Shaping a nanobody against a DUF721 domain

The target is a DUF721 domain-containing protein from a Chloroflexota bacterium, possibly just one domain of it.

Target sequence: MRSVGAALPKALTSLGIARRTREAQALWLWPQVVGEPVARETRALKLTGGTLLVTASSPALAHQLHLERGMLIARLNERIGVPAVREIRFRQSSA

The site is mostly helical, spanning target Val34 to Glu41 and Ser57 to Arg75. It mixes nonpolar residues such as Val38, Ala60 and Leu61 with polar His63 and Gln64 and acidic Glu41 and Glu68.

The binder is a 118-residue nanobody with three binding loops, CDR1 to CDR3, numbered sequentially rather than by an antibody scheme.

Starting sequence: QVQLVESGGGLVQPGGSLRLSCVASGFLSSSSVINWFRQAPGKEREFVAGVVWRDGATYYADSVKGRFTVSRDDAKNTVYLQMNSLKPEDTGVYYCKRIRIRRGDSLWGQGTQVTVSS

Backbone model:
């Protein structure tokens, strides 16, 4: 009885750590995937539920990034090693 | 090598018009964005207008909507900024900037001065 109960919390904790690790990897890899000049104009804020939220410094840039999102998703997931990113949403930053 | 060259700036009275040009010496691909920025003395550079090369979509800062129009001539690798109903607050150095998403690069022009003064 006791051994079964203890195993479940550890398994759930390991899955949560793995998920948070892949989410952090996506944010860290964004500048490498888009290159430094584009990275300076953008910011990857979070990956939640497979959706990566990215802000861009202008609406034209946000639109063009949206048009390229399939390529960007593929490059991110190739480097992460699993299909962690399923969608990217691009928004203009208020600054 | 590859350059962006702005031209068409000058001195104009309030209510007047100017047409700026941004000529790119390199190829403009479908992944290119061309933005116009401006910088007034003592202020930070701010977005004015832009065009997405792939589908021709254009965007404008609220302060210039209805007065400024971005257009392009693909054959000449040129982006234009038509500025109508100019105001003193439009004064500044106007820059074009090219961003290429697939190449991961960007390039600024040298700027052209626009002065709106009575």
């Amino acid at each position: 009885m006791r051994s079964v109960g203890a195993a479940l919390p550890k398994a759930l904790t390991s899955l949560g750590i793995a998920r948070r690790t892949r989410e952090a990897q996506a944010l860290w890899l964004w500048p490498q995937v888009v290159g430094e000049p584009v990275a300076r104009e953008t910011r990857a804020l979070k990956l939640t539920g497979g959706t990566l939220l990215v802000t861009a410094s202008s609406p034209a840039l946000a639109h063009q990034l949206h048009l390229e999102r399939g390529m960007l998703i593929a490059r991110l997931n190739e480097r992460i090693g699993v299909p962690a990113v399923r969608e990217i949403r691009f928004r203009q930053s208020s600054a | 090598q590859v350059q962006l060259v702005e031209s068409g700036g000058g001195l104009v009275q309030p209510g007047g018009s100017l047409r700026l040009s941004c000529v790119a010496s390199g190829f403009l691909s479908s992944s290119s964005v061309i933005n116009w920025f401006r910088q007034a003395p003592g202020k930070e550079r701010e977005f004015v207008a832009g065009v997405v090369w792939r589908d021709g979509a254009t965007y404008y800062a609220d302060s210039v909507k209805g007065r400024f129009t971005v257009s392009r001539d693909d054959a000449k690798n040129t982006v234009y900024l038509q500025m109508n109903s100019l105001k003193p607050e439009d004064t500044g150095v106007y820059y074009c900037k090219r961003i290429r998403i697939r190449r991961g690069d960007s390039l600024w022009g040298q700027g052209t001065q626009v002065t709106v003064s009575s």

Every structure and binding outcome here is computed, with nothing measured. Each design is built from and compared with the reference, the best sequence so far. Substitutions always refer to the binder.

The first design pairs Tyr59Asp with Ile101Leu. Tyr59 in CDR2 lies against target Pro59, Ala60 and His63, hydrogen-bonding to the histidine, while Ile101 in CDR3 meets target Gln64, Leu65 and Glu68. What's the predicted binding verdict?

Unfavorable: much weaker binding. No reliable pose emerges. Aspartate probably cannot replace the ring's broad surface, though leucine's different branching may also matter.

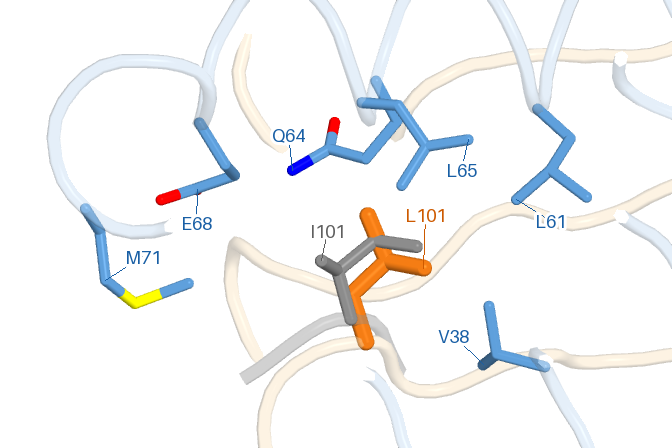
Ile101Leu near target Gln64, Leu65 and Glu68, with the old side chain gray, the new one orange and target residues blue. In every panel, a dashed line is a polar contact in that particular model; some don't hold up in repeat predictions, and the text doesn't count them.

Val52 in CDR2 rests on target Ala60, His63 and Gln64, and Ser106 in CDR3 grazes target Pro37. Are Val52His and Ser106Tyr likely to make the binder stickier?

No, likely far less sticky. The model finds no convincing arrangement. Both substitutions add rings, and either could crowd the interface.

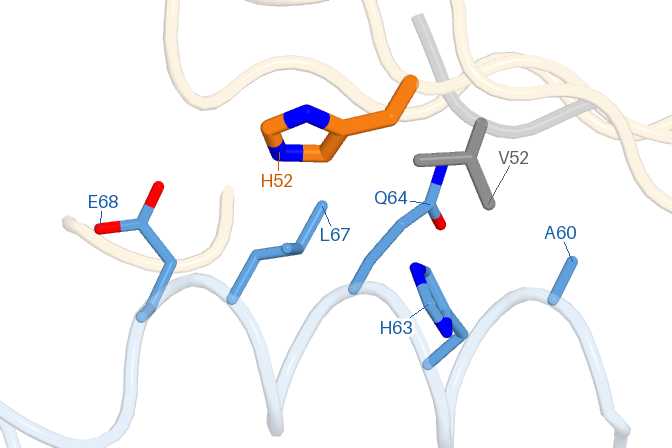
Val52His beside target Ala60, His63 and Gln64.

Leu28 in CDR1 has no lasting target contact, Ile99 in CDR3 touches target Leu61, and Ser106 skims target Pro37. Briefly: Leu28Ile, Ile99Phe, Ser106Ala and predicted binding?

They improve it, and this design becomes the reference. Phe99 reaches target Val38 and Glu41 as well as Leu61, while positions 28 and 106 gain nothing and binder Arg54 loses a hydrogen bond to target Leu67's backbone. The ring's wider coverage is a plausible cause, though it is not tested alone.

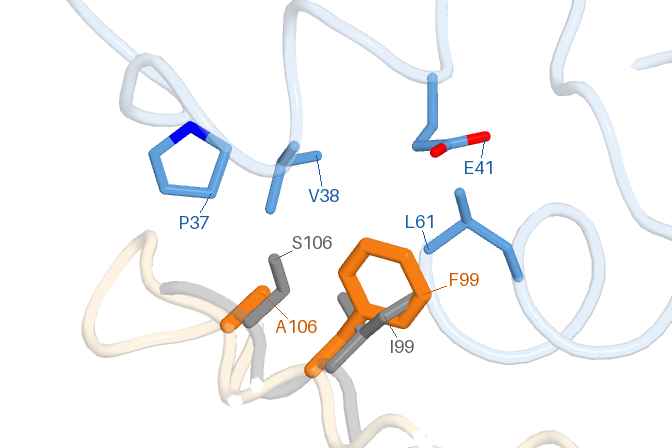
Ile99Phe and Ser106Ala with target Pro37, Val38, Glu41 and Leu61.

Ser31 in CDR1 brushes target Gln64 and Glu68, and Phe99 covers target Val38, Glu41 and Leu61. If the Ser31Gly, Phe99Pro variant were made, would it be expected to lose grip?

Yes, its predicted grip loosens sharply, with no dependable pose. Proline removes the ring and constrains the backbone, while glycine may slacken CDR1.

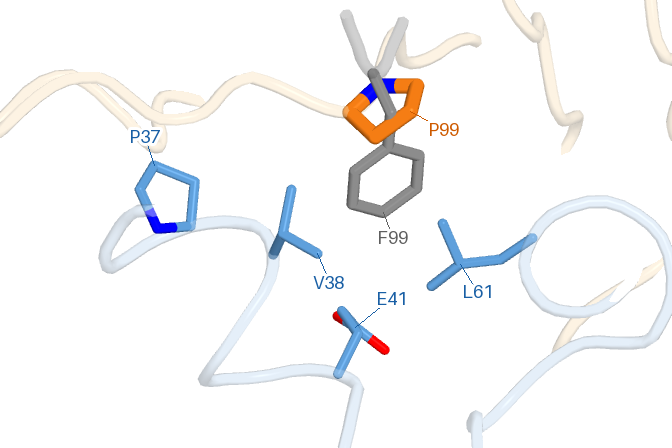
Phe99Pro overlaid on the reference pose near target Val38, Glu41 and Leu61.

The next design combines Phe99Tyr, at that same patch, with Arg102Gly. Arg102 in CDR3 forms a salt bridge with target Glu68 and a backbone hydrogen bond to target Arg75. Is the pair predicted to be favorable or unfavorable?

Unfavorable. Tyr99 hydrogen-bonds to target Glu41 but leaves Val38, and Gly102 keeps only the backbone bond. The added hydrogen bond apparently cannot repay the lost packing and charge pairing.

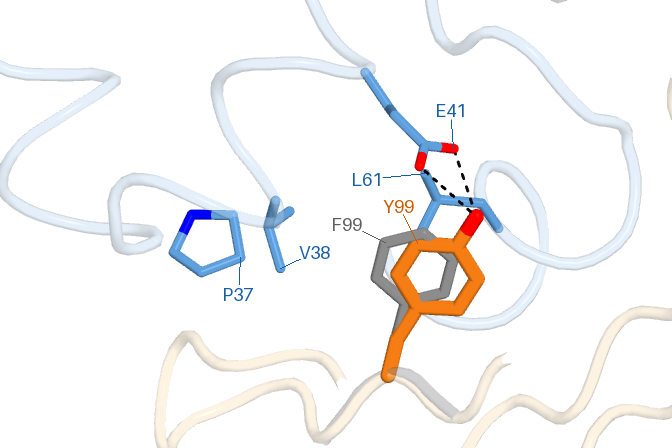
Phe99Tyr with target Val38, Glu41 and Leu61.

Ser31 lightly meets target Gln64 and Glu68, Gly50 in CDR2 just reaches target Ala60, and Tyr59 covers target Pro59, Ala60 and His63. Do Ser31Lys, Gly50Val and Tyr59Leu weaken modelled binding?

Yes, severely, and no trustworthy pose remains. Leucine cannot supply tyrosine's hydrogen bond, and valine may need more room than position 50 offers.

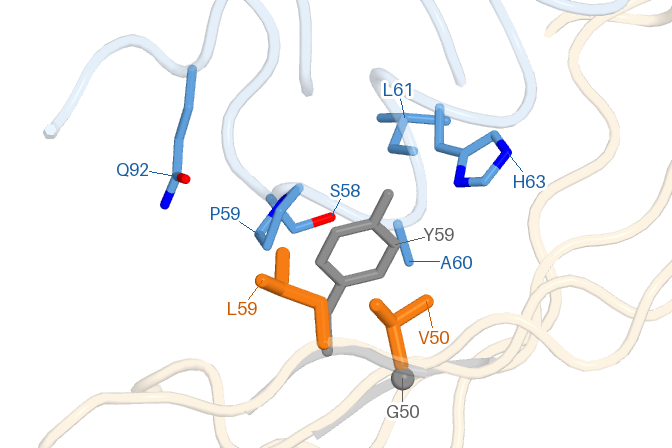
Tyr59Leu and Gly50Val overlaid on the reference pose near target Pro59, Ala60 and His63.

Gly50 and Tyr59 change again, now alongside Arg54 in CDR2, which leans on target Leu67 and pairs with Glu68. What's the computed verdict on Gly50Phe, Arg54Lys and Tyr59Trp?

Unfavorable: weaker binding. Phe50 takes over target Pro59, Ala60 and His63, while Lys54 and Trp59 hold no stable contact. A few contacts appear elsewhere, but binder Asn35 and Phe47 lose target Ser58. The new ring at 50 seems to replace an existing contact at the expense of others.

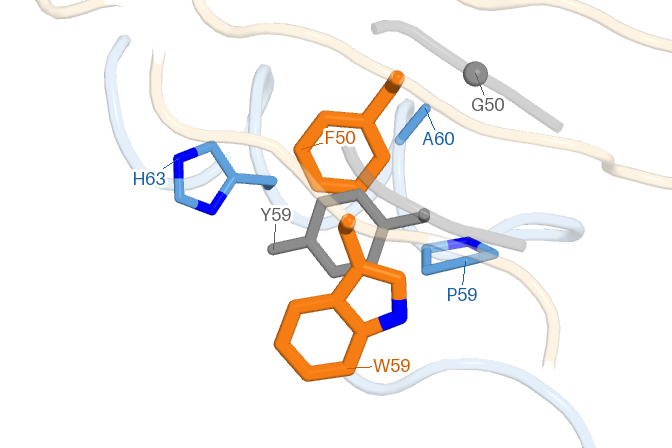
Tyr59Trp and Gly50Phe with target Pro59, Ala60 and His63.

In CDR3, Phe99 covers target Val38, Glu41 and Leu61, Ile101 meets target Gln64, Leu65 and Glu68, and Gly104 skirts target Val34 to Val38. Are Phe99Tyr, Ile101Ser and Gly104Ser likely to make the binder stickier?

No, likely much less sticky. All three make hydrogen bonds, to target Glu41, Glu68 and the Val34 backbone respectively. Yet the packing at 101, the Val38 contact at 99 and binder Arg54's salt bridge all disappear. Polar groups give up water to form such bonds, so they probably compensate poorly for lost nonpolar burial.

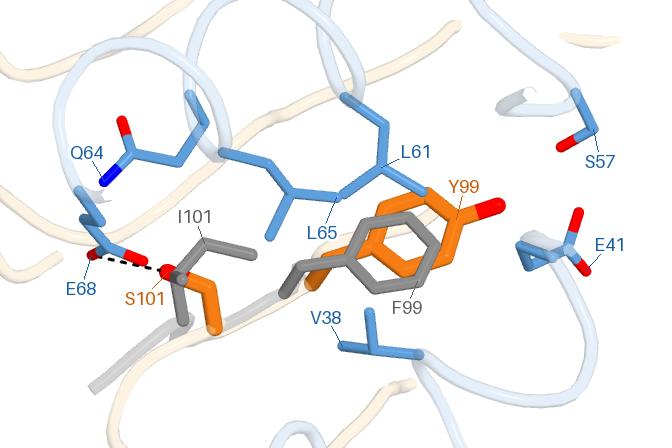
Ile101Ser and Phe99Tyr with target Glu41, Leu61, Leu65 and Glu68.

Ser31 only brushes target Gln64 and Glu68, as Ala57 in CDR2 does target His63. Briefly: Ser31Gly, Ala57Gly and predicted binding?

They impair it. Gly31 keeps its faint contacts, Gly57 loses its own, and binder Val33 slips off target Leu61. Two glycines may leave the loops too flexible.

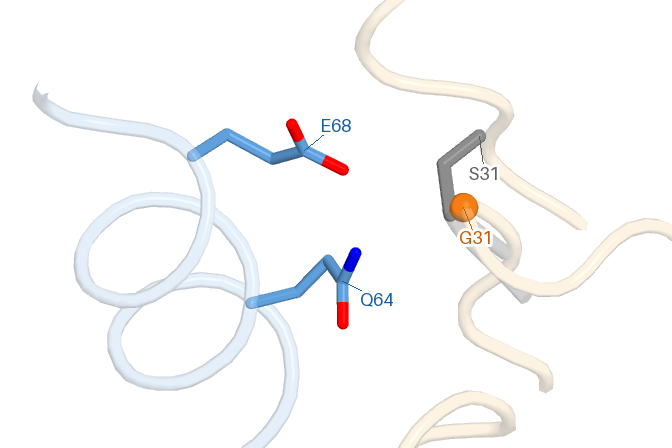
Ser31Gly near target Gln64 and Glu68.

In CDR1, Ser32 grazes target Gln64 and Val33 sits against target Ala60, Leu61 and Gln64. Gly50 borders target Ala60. Would a variant with Ser32Ala, Val33Tyr and Gly50Arg be expected to lose grip?

Yes, its predicted grip loosens, and it docks differently. Tyr33 meets target Val38, Arg50 pairs with target Glu68, and Ala32 loses touch. The two large side chains probably cannot fit the original arrangement.

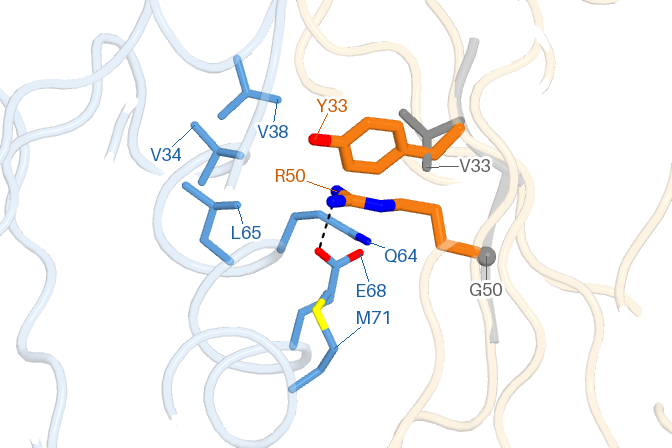
Val33Tyr and Gly50Arg near target Val38 and Glu68, with the old binder overlaid on the new pose.

Ser30 and Ser32 in CDR1 lie at the fringe of target Gln64, and Ala106 skims target Pro37. Are Ser30Arg, Ser32Pro and Ala106Asp predicted to be favorable or unfavorable?

Strongly unfavorable. Arg30 finds no partner, Pro32 stays marginal, and Asp106 presses against target Pro37. These contacts hardly explain so large a loss; proline may strain the loop.

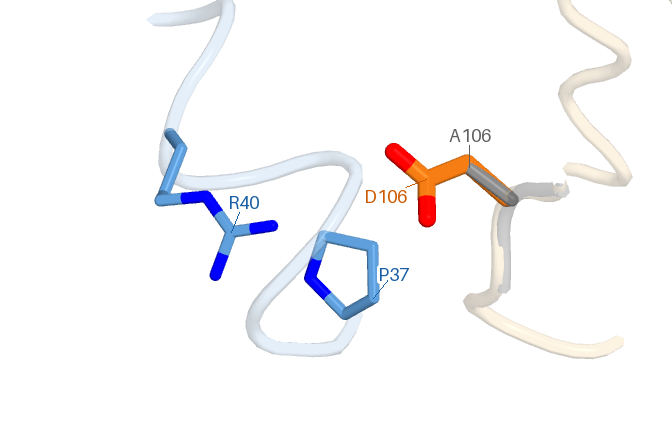
Ala106Asp near target Pro37 and Arg40.

Val33 rests on target Ala60, Leu61 and Gln64, Ala57 brushes target His63, and Arg100 in CDR3 has no regular partner. Do Val33Thr, Ala57Ser and Arg100Asn weaken modelled binding?

No, they strengthen it, and all three enter the reference. Threonine, shaped much like valine, keeps the same neighbors, and the other two positions gain none. The contacts leave the improvement unexplained.

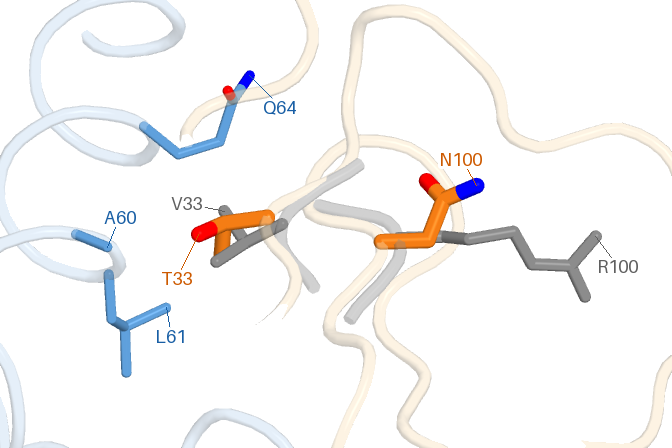
Val33Thr and Arg100Asn, with target Ala60, Leu61 and Gln64.

Ser57 grazes target His63, Gly104 skirts target Val34 to Val38, and Asp105 in CDR3 skims target Pro37 and Val38. What's the predicted verdict on Ser57Met, Gly104Leu and Asp105Leu?

Unfavorable: far weaker binding. Met57 settles against target His63, Leu104 meets target Val34 and Gly35, and Leu105 stays peripheral. However, binder Thr33 loses target Leu61 and Phe99 loses target Val38. Bulk at the rim may lever the center apart.

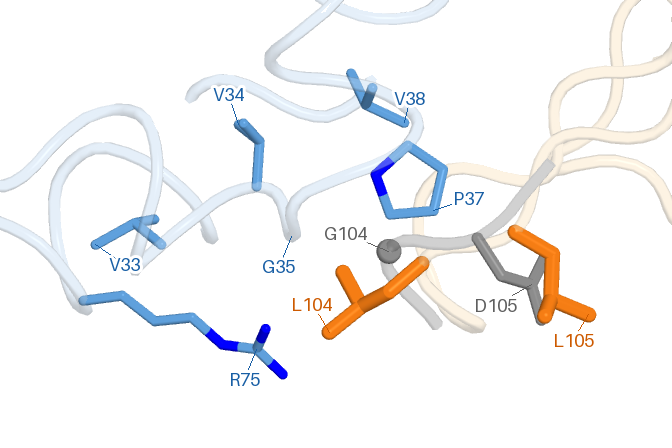
Gly104Leu and Asp105Leu near target Val34, Gly35, Pro37 and Val38.

Thr33 touches target Ala60, Leu61 and Gln64, Phe99 covers target Val38, Glu41 and Leu61, and Gly104 borders target Val34 to Val38. Are Thr33Trp, Phe99Ile and Gly104Leu likely to make the binder stickier?

No, likely far less sticky, with no credible pose. Tryptophan is probably too large for position 33, although the other substitutions may share the blame.

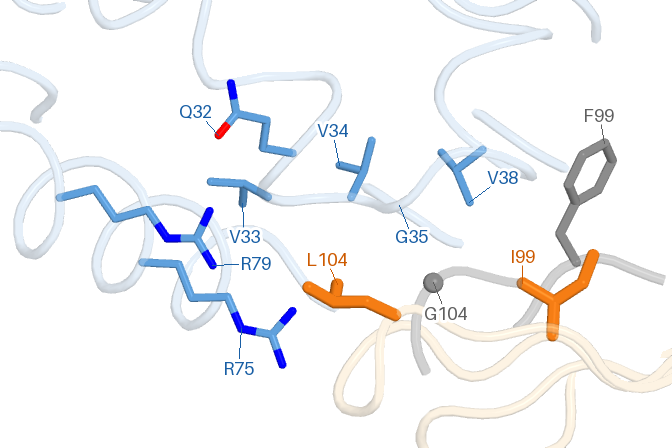
Gly104Leu and Phe99Ile with target Val34, Gly35 and Val38.

Thr33 and Tyr59 both touch target Ala60, with Thr33 extending to target Leu61 and Gln64, and Tyr59 to target Pro59 and His63. Briefly: Thr33Ile, Tyr59Ser and predicted binding?

They impair it greatly. Ile33 retains all three neighbors, but Ser59 reaches only target Pro59. Losing the tyrosine's packing and hydrogen bond is the likelier cause.

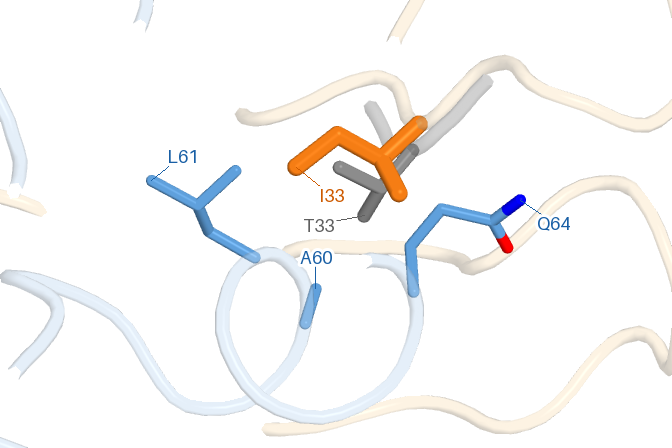
Thr33Ile with target Ala60, Leu61 and Gln64.

Ser31 now hydrogen-bonds to target Glu68, while Ser57 grazes target His63 and Asp105 skims target Pro37 and Val38. Would a variant with Ser31Glu, Ser57Asp and Asp105Ile be expected to lose grip?

Yes, its predicted grip loosens greatly. Glu31 trades that bond for a backbone bond to target Gln64, and the other two stay marginal. Binder Ser30, Thr33 and Phe99 lose contact with target Gln64, Leu61 and Val38 respectively. Repulsion between the new glutamate and target Glu68 may contribute.

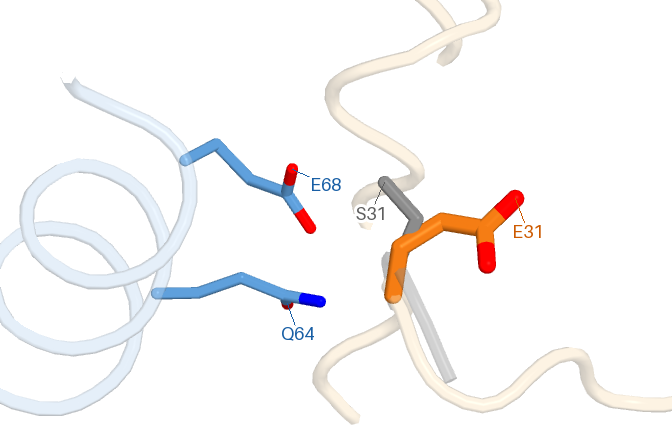
Ser31Glu near target Gln64 and Glu68.

Ile34 in CDR1 makes no sustained target contact, and Trp53 in CDR2 only brushes target Gln64. Are Ile34Thr and Trp53Gln predicted to be favorable or unfavorable?

Favorable, and both join the reference. Neither gains a contact, but binder Phe99 now also reaches target Pro37. Any benefit is probably indirect, perhaps through how the loops sit.

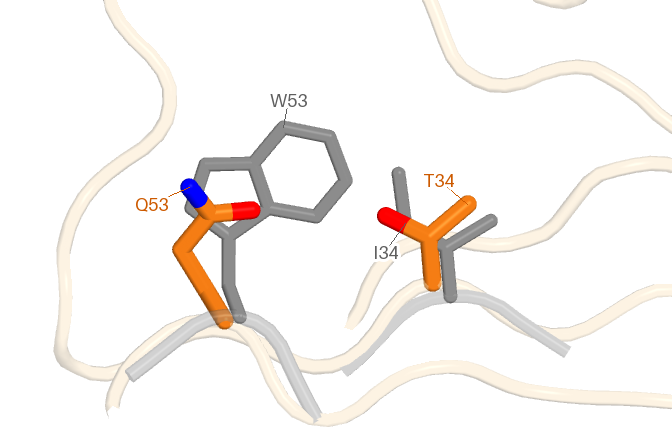
Trp53Gln and Ile34Thr, with no target residue near enough to draw.

Val52 rests on target Ala60 and His63, Arg54 engages target Leu67 and Glu68, and Ala106 sits against target Pro37. Do Val52Ala, Arg54Trp and Ala106Phe weaken modelled binding?

Yes, severely, leaving no reliable pose. Alanine offers less packing surface, tryptophan cannot form the salt bridge, and phenylalanine may crowd target Pro37. Their separate effects are unresolved.

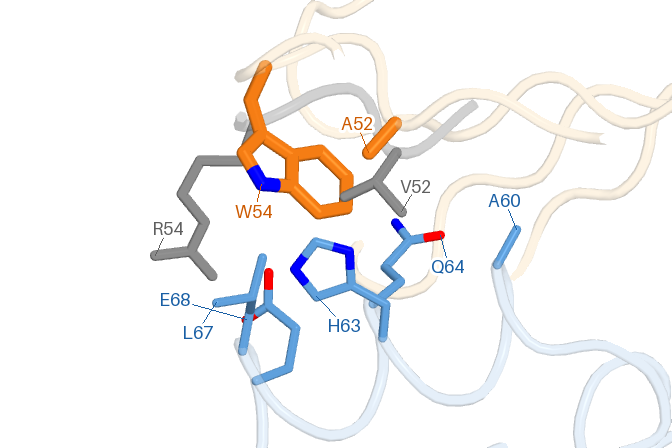
Arg54Trp and Val52Ala with target Ala60, His63, Leu67 and Glu68.

Which design is best overall? It carries Leu28Ile, Val33Thr, Ile34Thr, Trp53Gln, Ala57Ser, Ile99Phe, Arg100Asn and Ser106Ala. Its interface is modelled with confidence, and it is predicted to bind far better than the start.

Final sequence: QVQLVESGGGLVQPGGSLRLSCVASGFISSSSTTNWFRQAPGKEREFVAGVVQRDGSTYYADSVKGRFTVSRDDAKNTVYLQMNSLKPEDTGVYYCKRFNIRRGDALWGQGTQVTVSS

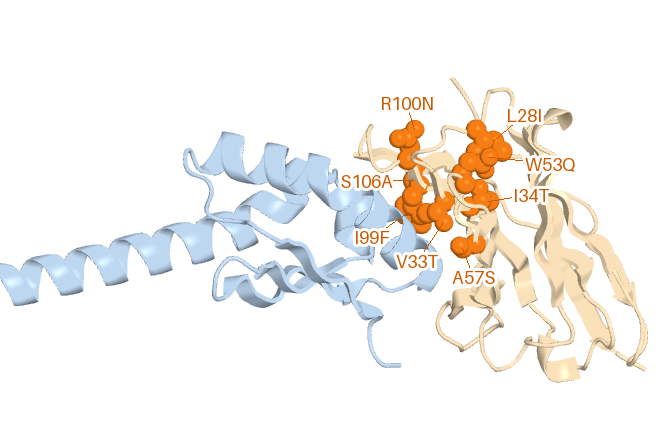
The final complex, with the target pale blue, the binder pale orange and side chains that differ from the start as orange spheres.

What does this target want from a binder? Because substitutions always come in groups, each preference is an inference. The predictions favor Phe99 across target Pro37, Val38, Glu41 and Leu61, with nonpolar Ile101 beside it reaching target Leu65 and Leu72. They favor Tyr59 and Val52 over target Ala60 and His63, and a compact, branched residue such as Thr33 against target Leu61.

Around this core, the models favor positive partners for the target's glutamates: binder Arg45 and Lys97 for Glu41, and Arg54 and Arg102 for Glu68. Binder Ser31, Asn35 and Asp55 add hydrogen bonds to target Glu68, Ser58 and His63 respectively.

The predictions argue against large side chains at binder positions 33, 50, 104 and 106, an acid facing target Glu68, and glycine or proline introduced into the loops. They also disfavor trading central packing for extra hydrogen bonds or contacts at the rim.